Researcher: What surface does this minibinder cover on its target, the cell division protein ZapE from Gammaproteobacteria?

Modeller: It covers an exposed strand edge, the neighbouring loops and one face of a helix. Every structure and binding effect described here is computed, not measured.

Researcher: The target sequence is: MYLHPIDSTTDQKLKQNFADLAPDQRVMETDAVLTILDRELRVKRMAEDVVWFEFKELCGGPRSAFDYVEIAKLFHAIILSDVPAMDDLHNDQARRFISLIDEFYDRRVKLIVAAAVEVSAIYAGQQLAFEFERTQSRLIEMQSHNYLCREHLA

The starting binder is: SRHPGDSVALHVSEKRHGDLASLLLTAVVDIDGEPAAFRAVLLTVDPDDPADRARVERTLRELEAWGERVIAEARQ

Modelled complex:
């Protein structure tokens, strides 16, 4: 699922999607922190195998493909919220987002995205335009019935 | 002082992939029966390696100690 634009209904929609993905699981949301590779991440919500991150936690700081691999190994479903439109002023974040999508896609993670803009408009820069074509294609495929029926590769 | 609604609960969930496992080590702090704080550590380990077992045990003790400090600070 890909939600855009972000508005006053987005938070409740994401909460409902989290509940649907983690039925009858204990949900951790108060002052919730996950440590991966000796570095802390704030999480919006976490259950046993479902996690909700804001974009800035995964892509706004010093993270790499190694972090995304570790997340994808454990969590079969991930919510990523507040994904911004990016251009050539945001290429560090865009490179991390490309890596994040690559690792989640390779492991058949179920991904729910809430973004500022439609999927075709996420990246408006020039430097990563070619690489982002694959990322866009993968984001679209990750919403398809065939993808969502695949078993998660831990 | 410790009240009846205060607790630190530790959990471990595991997913195996070949000879390795991804472990989610979790501490949940309740104060007056309500969730107050949560910390988790994700480790990839060889479950048969004694050094990795020791790392898991140490991490769980550190999470428990963190949870006890949260309760103690709330009760100051």
């Amino acid at each position: 699922m890909y939600l855009h634009p972000i508005d006053s209904t987005t938070d409740q929609k994401l909460k409902q999607n989290f509940a649907d993905l983690a039925p009858d699981q204990r949900v951790m949301e108060t002052d919730a922190v996950l440590t991966i590779l000796d570095r802390e991440l704030r999480v919006k919500r976490m259950a046993e195998d479902v996690v909700w991150f804001e974009f800035k936690e995964l892509c706004g700081g010093p993270r790499s493909a190694f972090d995304y691999v570790e997340i994808a190994k454990l969590f079969h479903a991930i919510i990523l919220s507040d994904v911004p439109a990016m251009d050539d002023l945001h290429n560090d974040q865009a490179r991390r987002f490309i890596s994040l999508i690559d690792e989640f896609y390779d492991r058949r993670v179920k991904l729910i995205v809430a973004a500022a803009v439609e999927v075709s408009a996420i990246y408006a820069g020039q430097q990563l335009a070619f690489e982002f074509e694959r990322t866009q294609s993968r984001l679209i495929e990750m919403q398809s019935h065939n993808y969502l029926c695949r078993e998660h590769l831990a | 002082s410790r009240h009846p609604g205060d607790s630190v609960a530790l959990h471990v969930s595991e997913k195996r992939h070949g000879d390795l496992a991804s472990l989610l080590l979790t501490a949940v702090v309740d104060i007056d029966g309500e969730p107050a704080a949560f910390r988790a550590v994700l480790l990839t380990v060889d479950p048969d390696d004694p050094a990795d077992r020791a790392r898991v045990e140490r991490t769980l003790r550190e999470l428990e100690a963190w949870g006890e400090r949260v309760i103690a600070e709330a009760r100051q």

Each variant is compared with the reference, the best design so far. What about proline in place of the binder's Ala37, a third-strand residue that grazes target Thr30 and Asp31?

Modeller: It ranks worse. Proline rests against target Asp31, but its rigid ring and missing backbone NH probably suit the strand poorly.

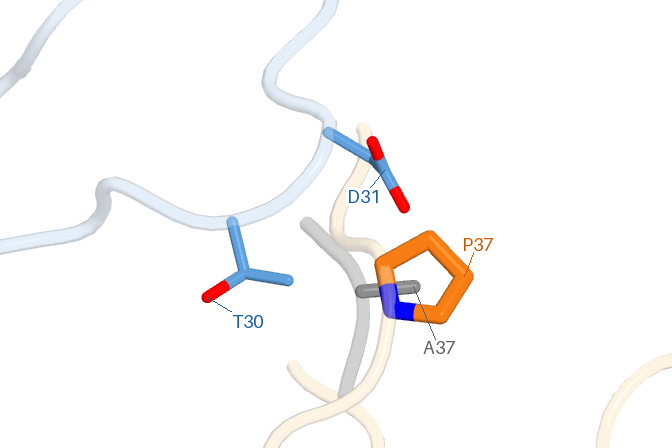
Proline in place of Ala37, with the old side chain gray, the new one orange, and target Thr30 and Asp31 blue. Each close-up shows one of several predicted models, with close polar atoms joined by dashes; the description keeps to bonds found in a majority of the models.

Researcher: And aspartate in place of that same Ala37?

Modeller: Predicted affinity decreases sharply, and the binder cannot be placed reliably. A negative charge beside target Asp31 would plausibly be repelled.

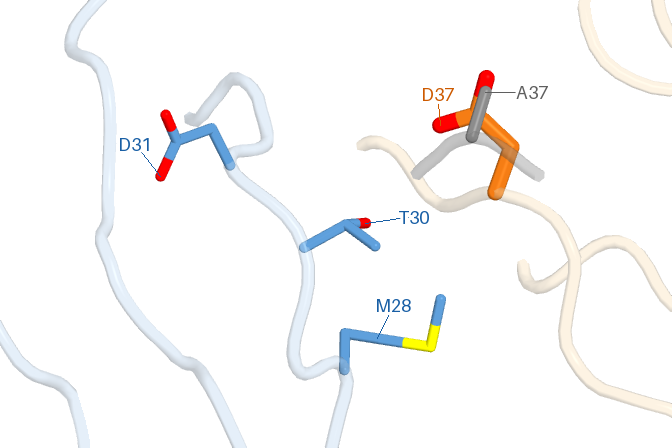
Aspartate in place of Ala37, with target Met28, Thr30 and Asp31.

Researcher: Binder Leu24, on the second strand, lies against target Met46, Leu74 and Phe75, while binder Ala36 skims target Thr30 and Asp31. What about glutamine in place of Leu24 with serine in place of Ala36?

Modeller: This variant is expected to be a much weaker binder, with no dependable binding arrangement. A polar amide in a hydrophobic patch is a likely cause, but the two mutations are not separated.

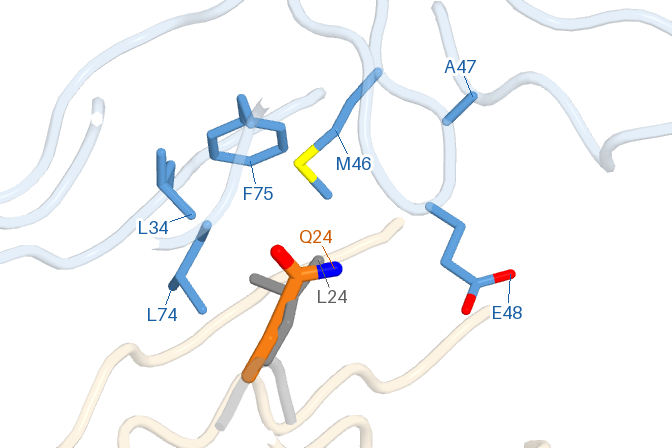
Glutamine in place of Leu24, with target Met46, Leu74 and Phe75.

Researcher: Binder Ala40, on the third strand, forms backbone hydrogen bonds with target Val33 and Thr35. How does tryptophan in place of Ala40 fare?

Modeller: It ranks far worse, and its placement is uncertain. The large ring probably lacks room where the strands pair.

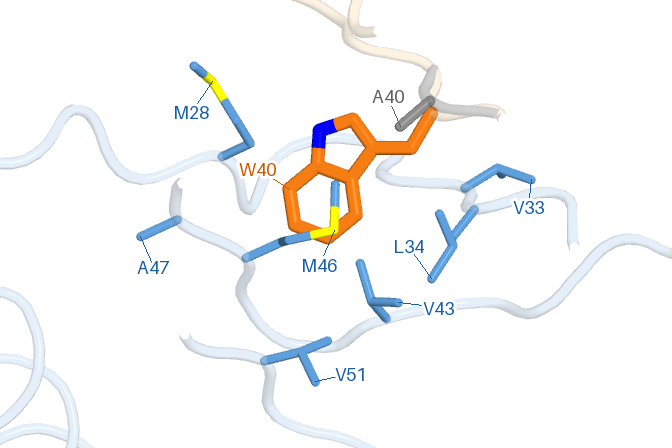
Tryptophan in place of Ala40, overlaid on the reference pose, with target Val33, Leu34 and Met46.

Researcher: What about methionine in place of the binder's Pro35, which lightly contacts target Arg26 and Thr30 from the third strand?

Modeller: That is predicted to impair binding severely, leaving no clear pose. Such faint contacts do not explain it; proline may help shape the binder itself.

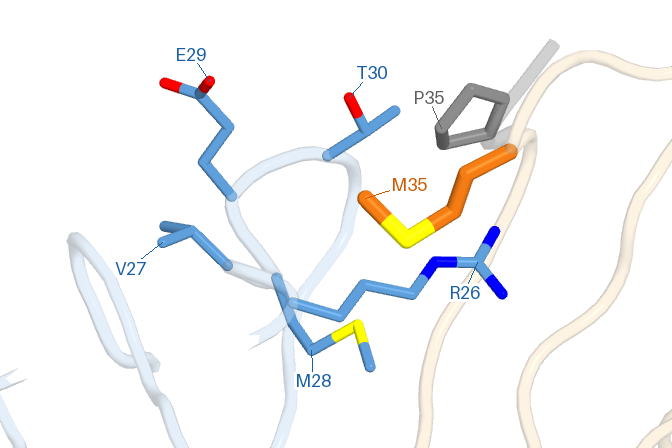
Methionine in place of Pro35, with target Arg26, Met28 and Thr30.

Researcher: Back beside target Thr30 and Asp31, what about serine in place of the binder's Ala37?

Modeller: Predicted affinity increases, and this becomes the reference. Serine hydrogen-bonds to target Asp31, so a small, uncharged donor seems to suit this acidic loop residue.

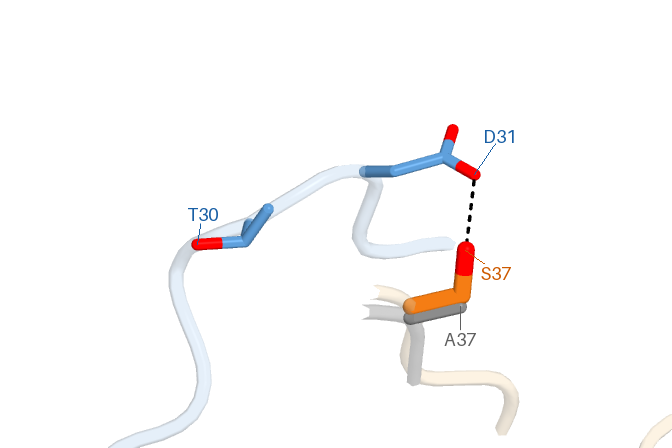
Serine in place of Ala37, with target Thr30 and Asp31.

Researcher: Binder Arg39 makes a salt bridge with target Asp31, hydrogen-bonds to its backbone and leans on target Val33. What does glutamine in place of Arg39 do?

Modeller: It is predicted to be strongly deleterious, and no reliable complex emerges. Glutamine can donate hydrogen bonds, but its shorter reach and lack of charge probably count against it.

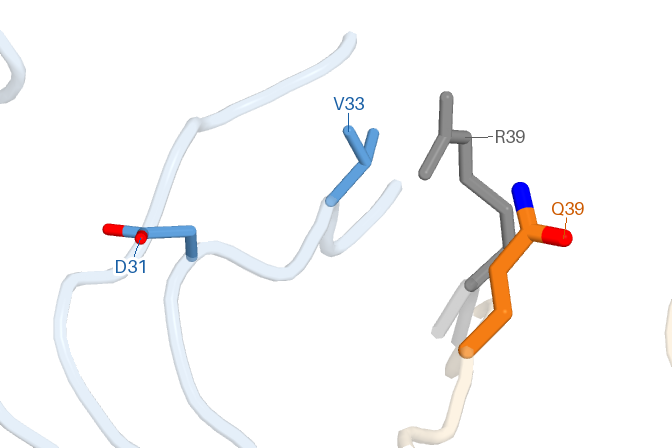
Glutamine in place of Arg39, with target Asp31 and Val33.

Researcher: Binder Phe38 contacts target Met28 and Ala32, and its backbone pairs with target Asp31 and Val33. What about alanine in place of Phe38?

Modeller: The variant ranks better, so Ala38 joins Ser37 in the reference. Alanine keeps those contacts, although binder Val41 loses its packing against target Thr35. The contacts do not explain the gain; perhaps the strands settle together more easily without the ring.

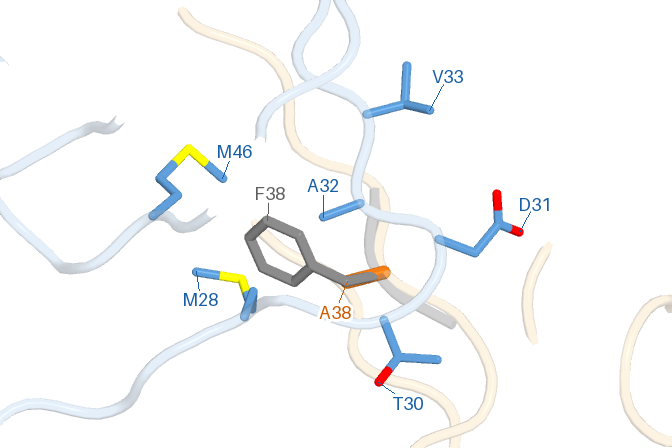
Alanine in place of Phe38, with target Met28, Asp31, Ala32 and Val33.

Researcher: Binder His11, on the first strand, touches and hydrogen-bonds to target Arg26. Binder Ser37 bonds to the side chain and backbone of target Asp31. What about threonine in place of His11 with leucine in place of Ser37?

Modeller: Predicted affinity decreases greatly. Threonine finds no lasting partner, and leucine only rests against target Asp31, though binder Leu42 gains contact with target Ile36. The lost hydrogen bonds probably matter, but either mutation could be responsible.

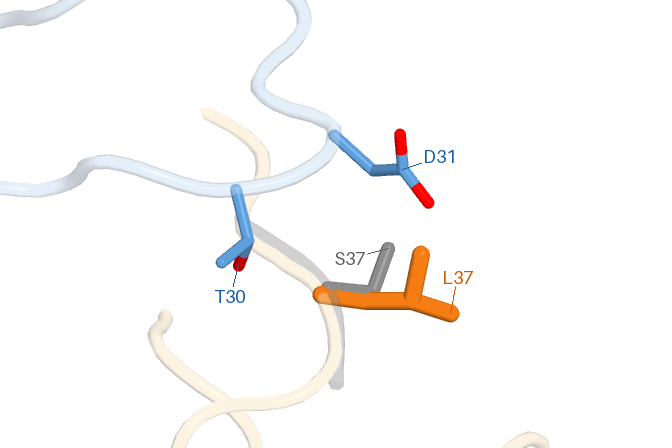
Leucine in place of Ser37, with target Thr30 and Asp31.

Researcher: And valine in place of the binder's Ala36, at the fringe of target Thr30 and Asp31?

Modeller: It is expected to be a weaker binder. Valine's contacts are just as marginal, and binder Val41 regains its packing against target Thr35, so the interface offers no clear explanation.

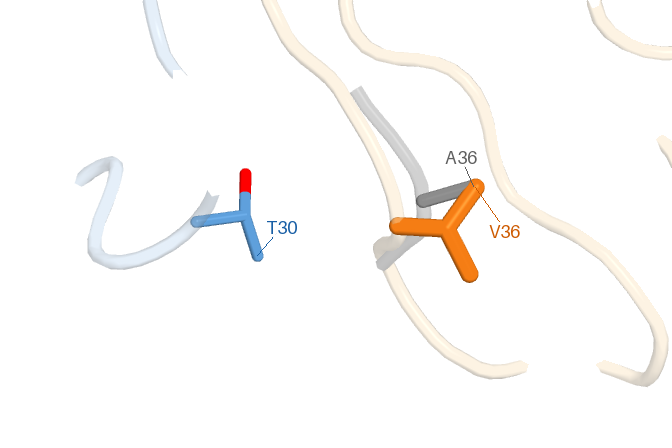
Valine in place of Ala36, with target Thr30.

Researcher: Binder Ala40 now touches target Met46 as well as pairing with target Val33 and Thr35. What about isoleucine in place of Ala40?

Modeller: It ranks far worse and has no trustworthy pose. Together with the tryptophan result, this suggests room for only a small side chain.

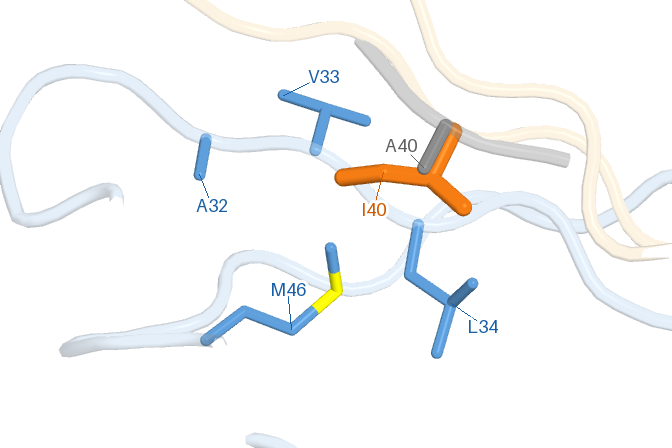
Isoleucine in place of Ala40, with target Val33, Leu34 and Met46.

Researcher: Farther along the strand, binder Leu42 pairs its backbone with target Thr35 and meets Glu70 and Leu74 on the target helix. What happens with alanine in place of Leu42?

Modeller: The mutation is predicted to be roughly neutral, and the reference keeps leucine. The backbone bond survives while the helix contacts disappear, suggesting that they add little.

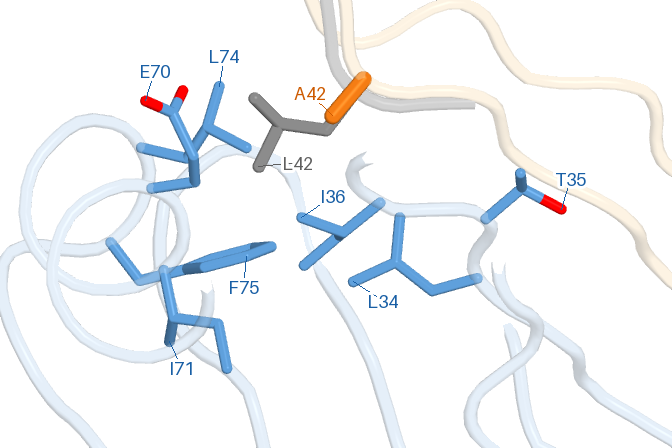
Alanine in place of Leu42, with target Thr35, Glu70 and Leu74.

Researcher: What about arginine in place of Ala36 with leucine in place of Arg39? The binder's alanine brushes target Thr30 and Asp31, and its arginine engages target Asp31 and Val33.

Modeller: Together they are predicted to impair binding greatly, leaving the pose unresolved. Losing the salt bridge is a plausible cause, and a nearby arginine apparently cannot compensate, though it may do harm of its own.

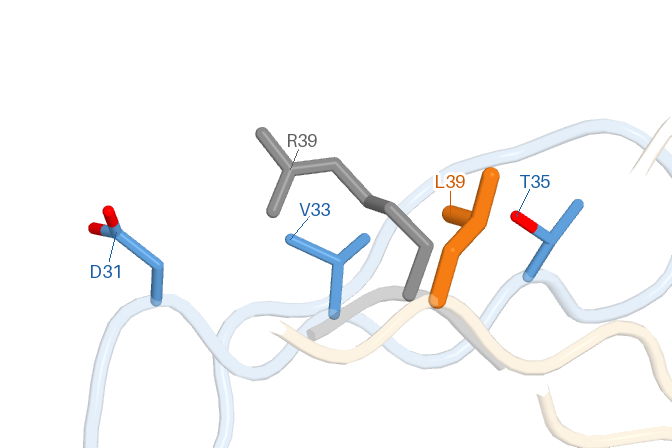
Leucine in place of Arg39, with target Asp31, Val33 and Thr35.

Researcher: And phenylalanine in place of the binder's Leu42, against target Glu70 and Leu74?

Modeller: Predicted affinity decreases steeply, with no convincing placement. Since alanine is tolerated, the likely problem is a bulky, rigid ring between the target's strand and helix.

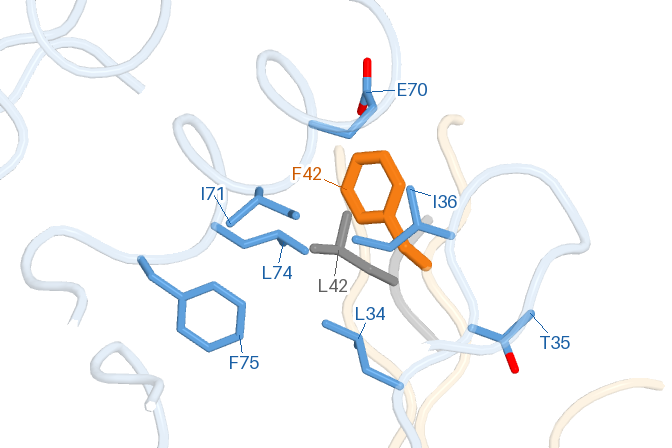
Phenylalanine in place of Leu42, with target Ile36, Glu70 and Leu74.

Researcher: Binder Ser13, on the first strand, sits against target Glu48, while binder Val41 just reaches target Leu34 and Thr35. What about glutamine in place of Ser13 and glutamine in place of Val41?

Modeller: The pair ranks far worse, and how it would dock is unclear. Losing a strand-favoring valine might loosen the binder's sheet, but neither mutation is isolated.

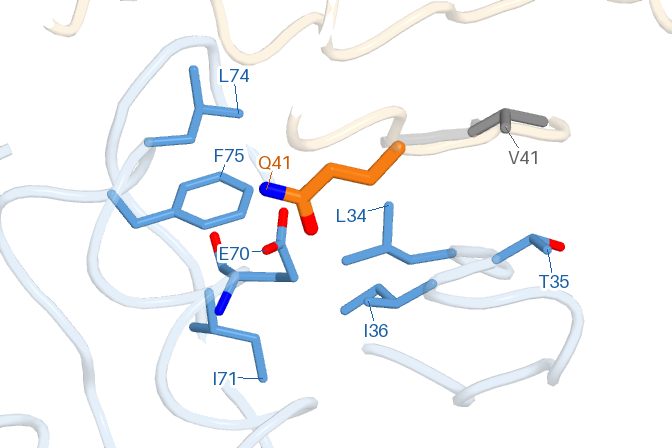
Glutamine in place of Val41, overlaid on the reference pose, with target Leu34 and Thr35.

Researcher: How about valine in place of the binder's Arg39, the partner of target Asp31 and Val33?

Modeller: A much weaker binder is expected, again without a well-defined complex. Valine suits strands but, like glutamine and leucine, cannot form the salt bridge, which appears important.

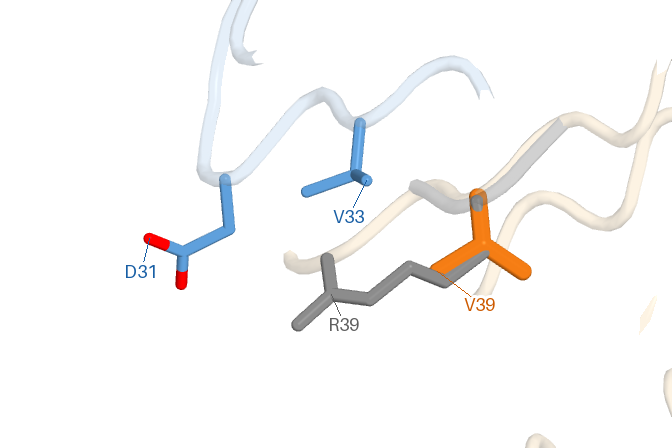
Valine in place of Arg39, with target Asp31 and Val33.

Researcher: What about arginine in place of the binder's Ala38, which faces target Met28 and Ala32 from the paired strand?

Modeller: That is predicted to be highly deleterious, and the binding geometry is uncertain. Both phenylalanine and alanine are accommodated, so this nonpolar spot probably disfavors a long, charged side chain.

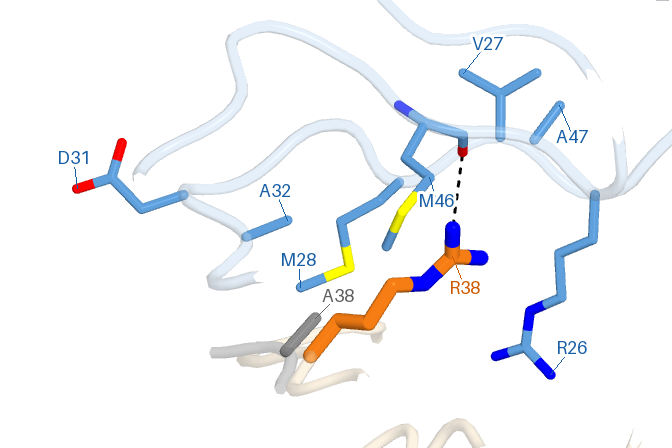
Arginine in place of Ala38, with target Met28, Ala32 and Met46.

Researcher: On the first strand, binder Ser13 contacts target Glu48. Binder His17 lies against target Lys73 and Ala154 and hydrogen-bonds to that lysine's backbone. What about histidine in place of Ser13 with leucine in place of His17?

Modeller: The pair is predicted to improve binding, and both enter the reference. His13 reaches target Leu74 as well as Glu48, while Leu17 keeps the packing without the hydrogen bond. Binder Leu42 also gains contact with target Ile36, and binder Thr44 a hydrogen bond to target Lys73. Broader contact around the helix may explain the gain, though neither mutation can be credited alone.

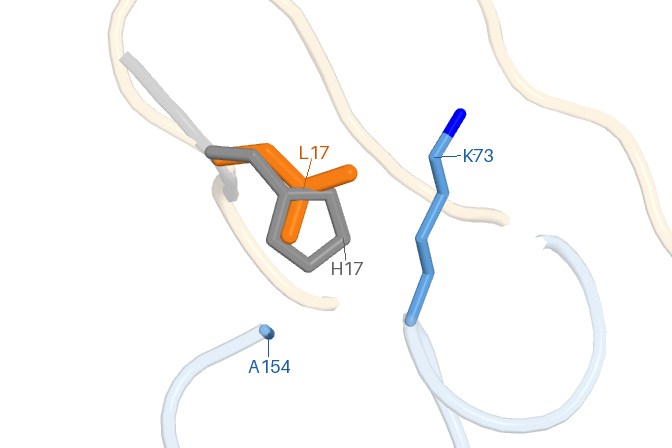
Leucine in place of His17, with target Lys73 and Ala154.

Researcher: Which design is best overall?

Modeller: The one carrying His13, Leu17, Ser37 and Ala38. It ranks far better than the start, and its interface is predicted with confidence.

Its sequence is: SRHPGDSVALHVHEKRLGDLASLLLTAVVDIDGEPASARAVLLTVDPDDPADRARVERTLRELEAWGERVIAEARQ

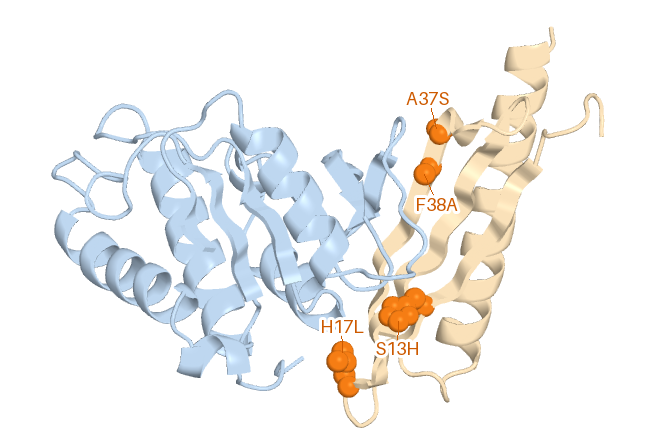
The final complex, with the target pale blue, the binder pale orange and the side chains that differ from the start as orange spheres.

Researcher: What does this target want from a binder?

Modeller: The predictions favor a strand whose backbone, at binder positions 38, 40 and 42, pairs with target Asp31, Val33 and Thr35. Target Asp31 is best served by a small hydrogen-bond donor at binder position 37 and arginine at 39. The binder's positions 38 and 40 do best with alanine, while 42 accepts leucine or alanine.

Around that strand, they favor keeping binder Leu24 on the hydrophobic patch of target Met46, Leu74 and Phe75, binder His11 beside target Arg26, and binder His13 and Leu17 by the helix, although this evidence comes from paired mutations.

In the binder, they disfavor aspartate or proline at 37, arginine at 38, losing Arg39, bulk at 40 and phenylalanine at 42. Pro35 and Ala36 also look best retained, light as their contacts are.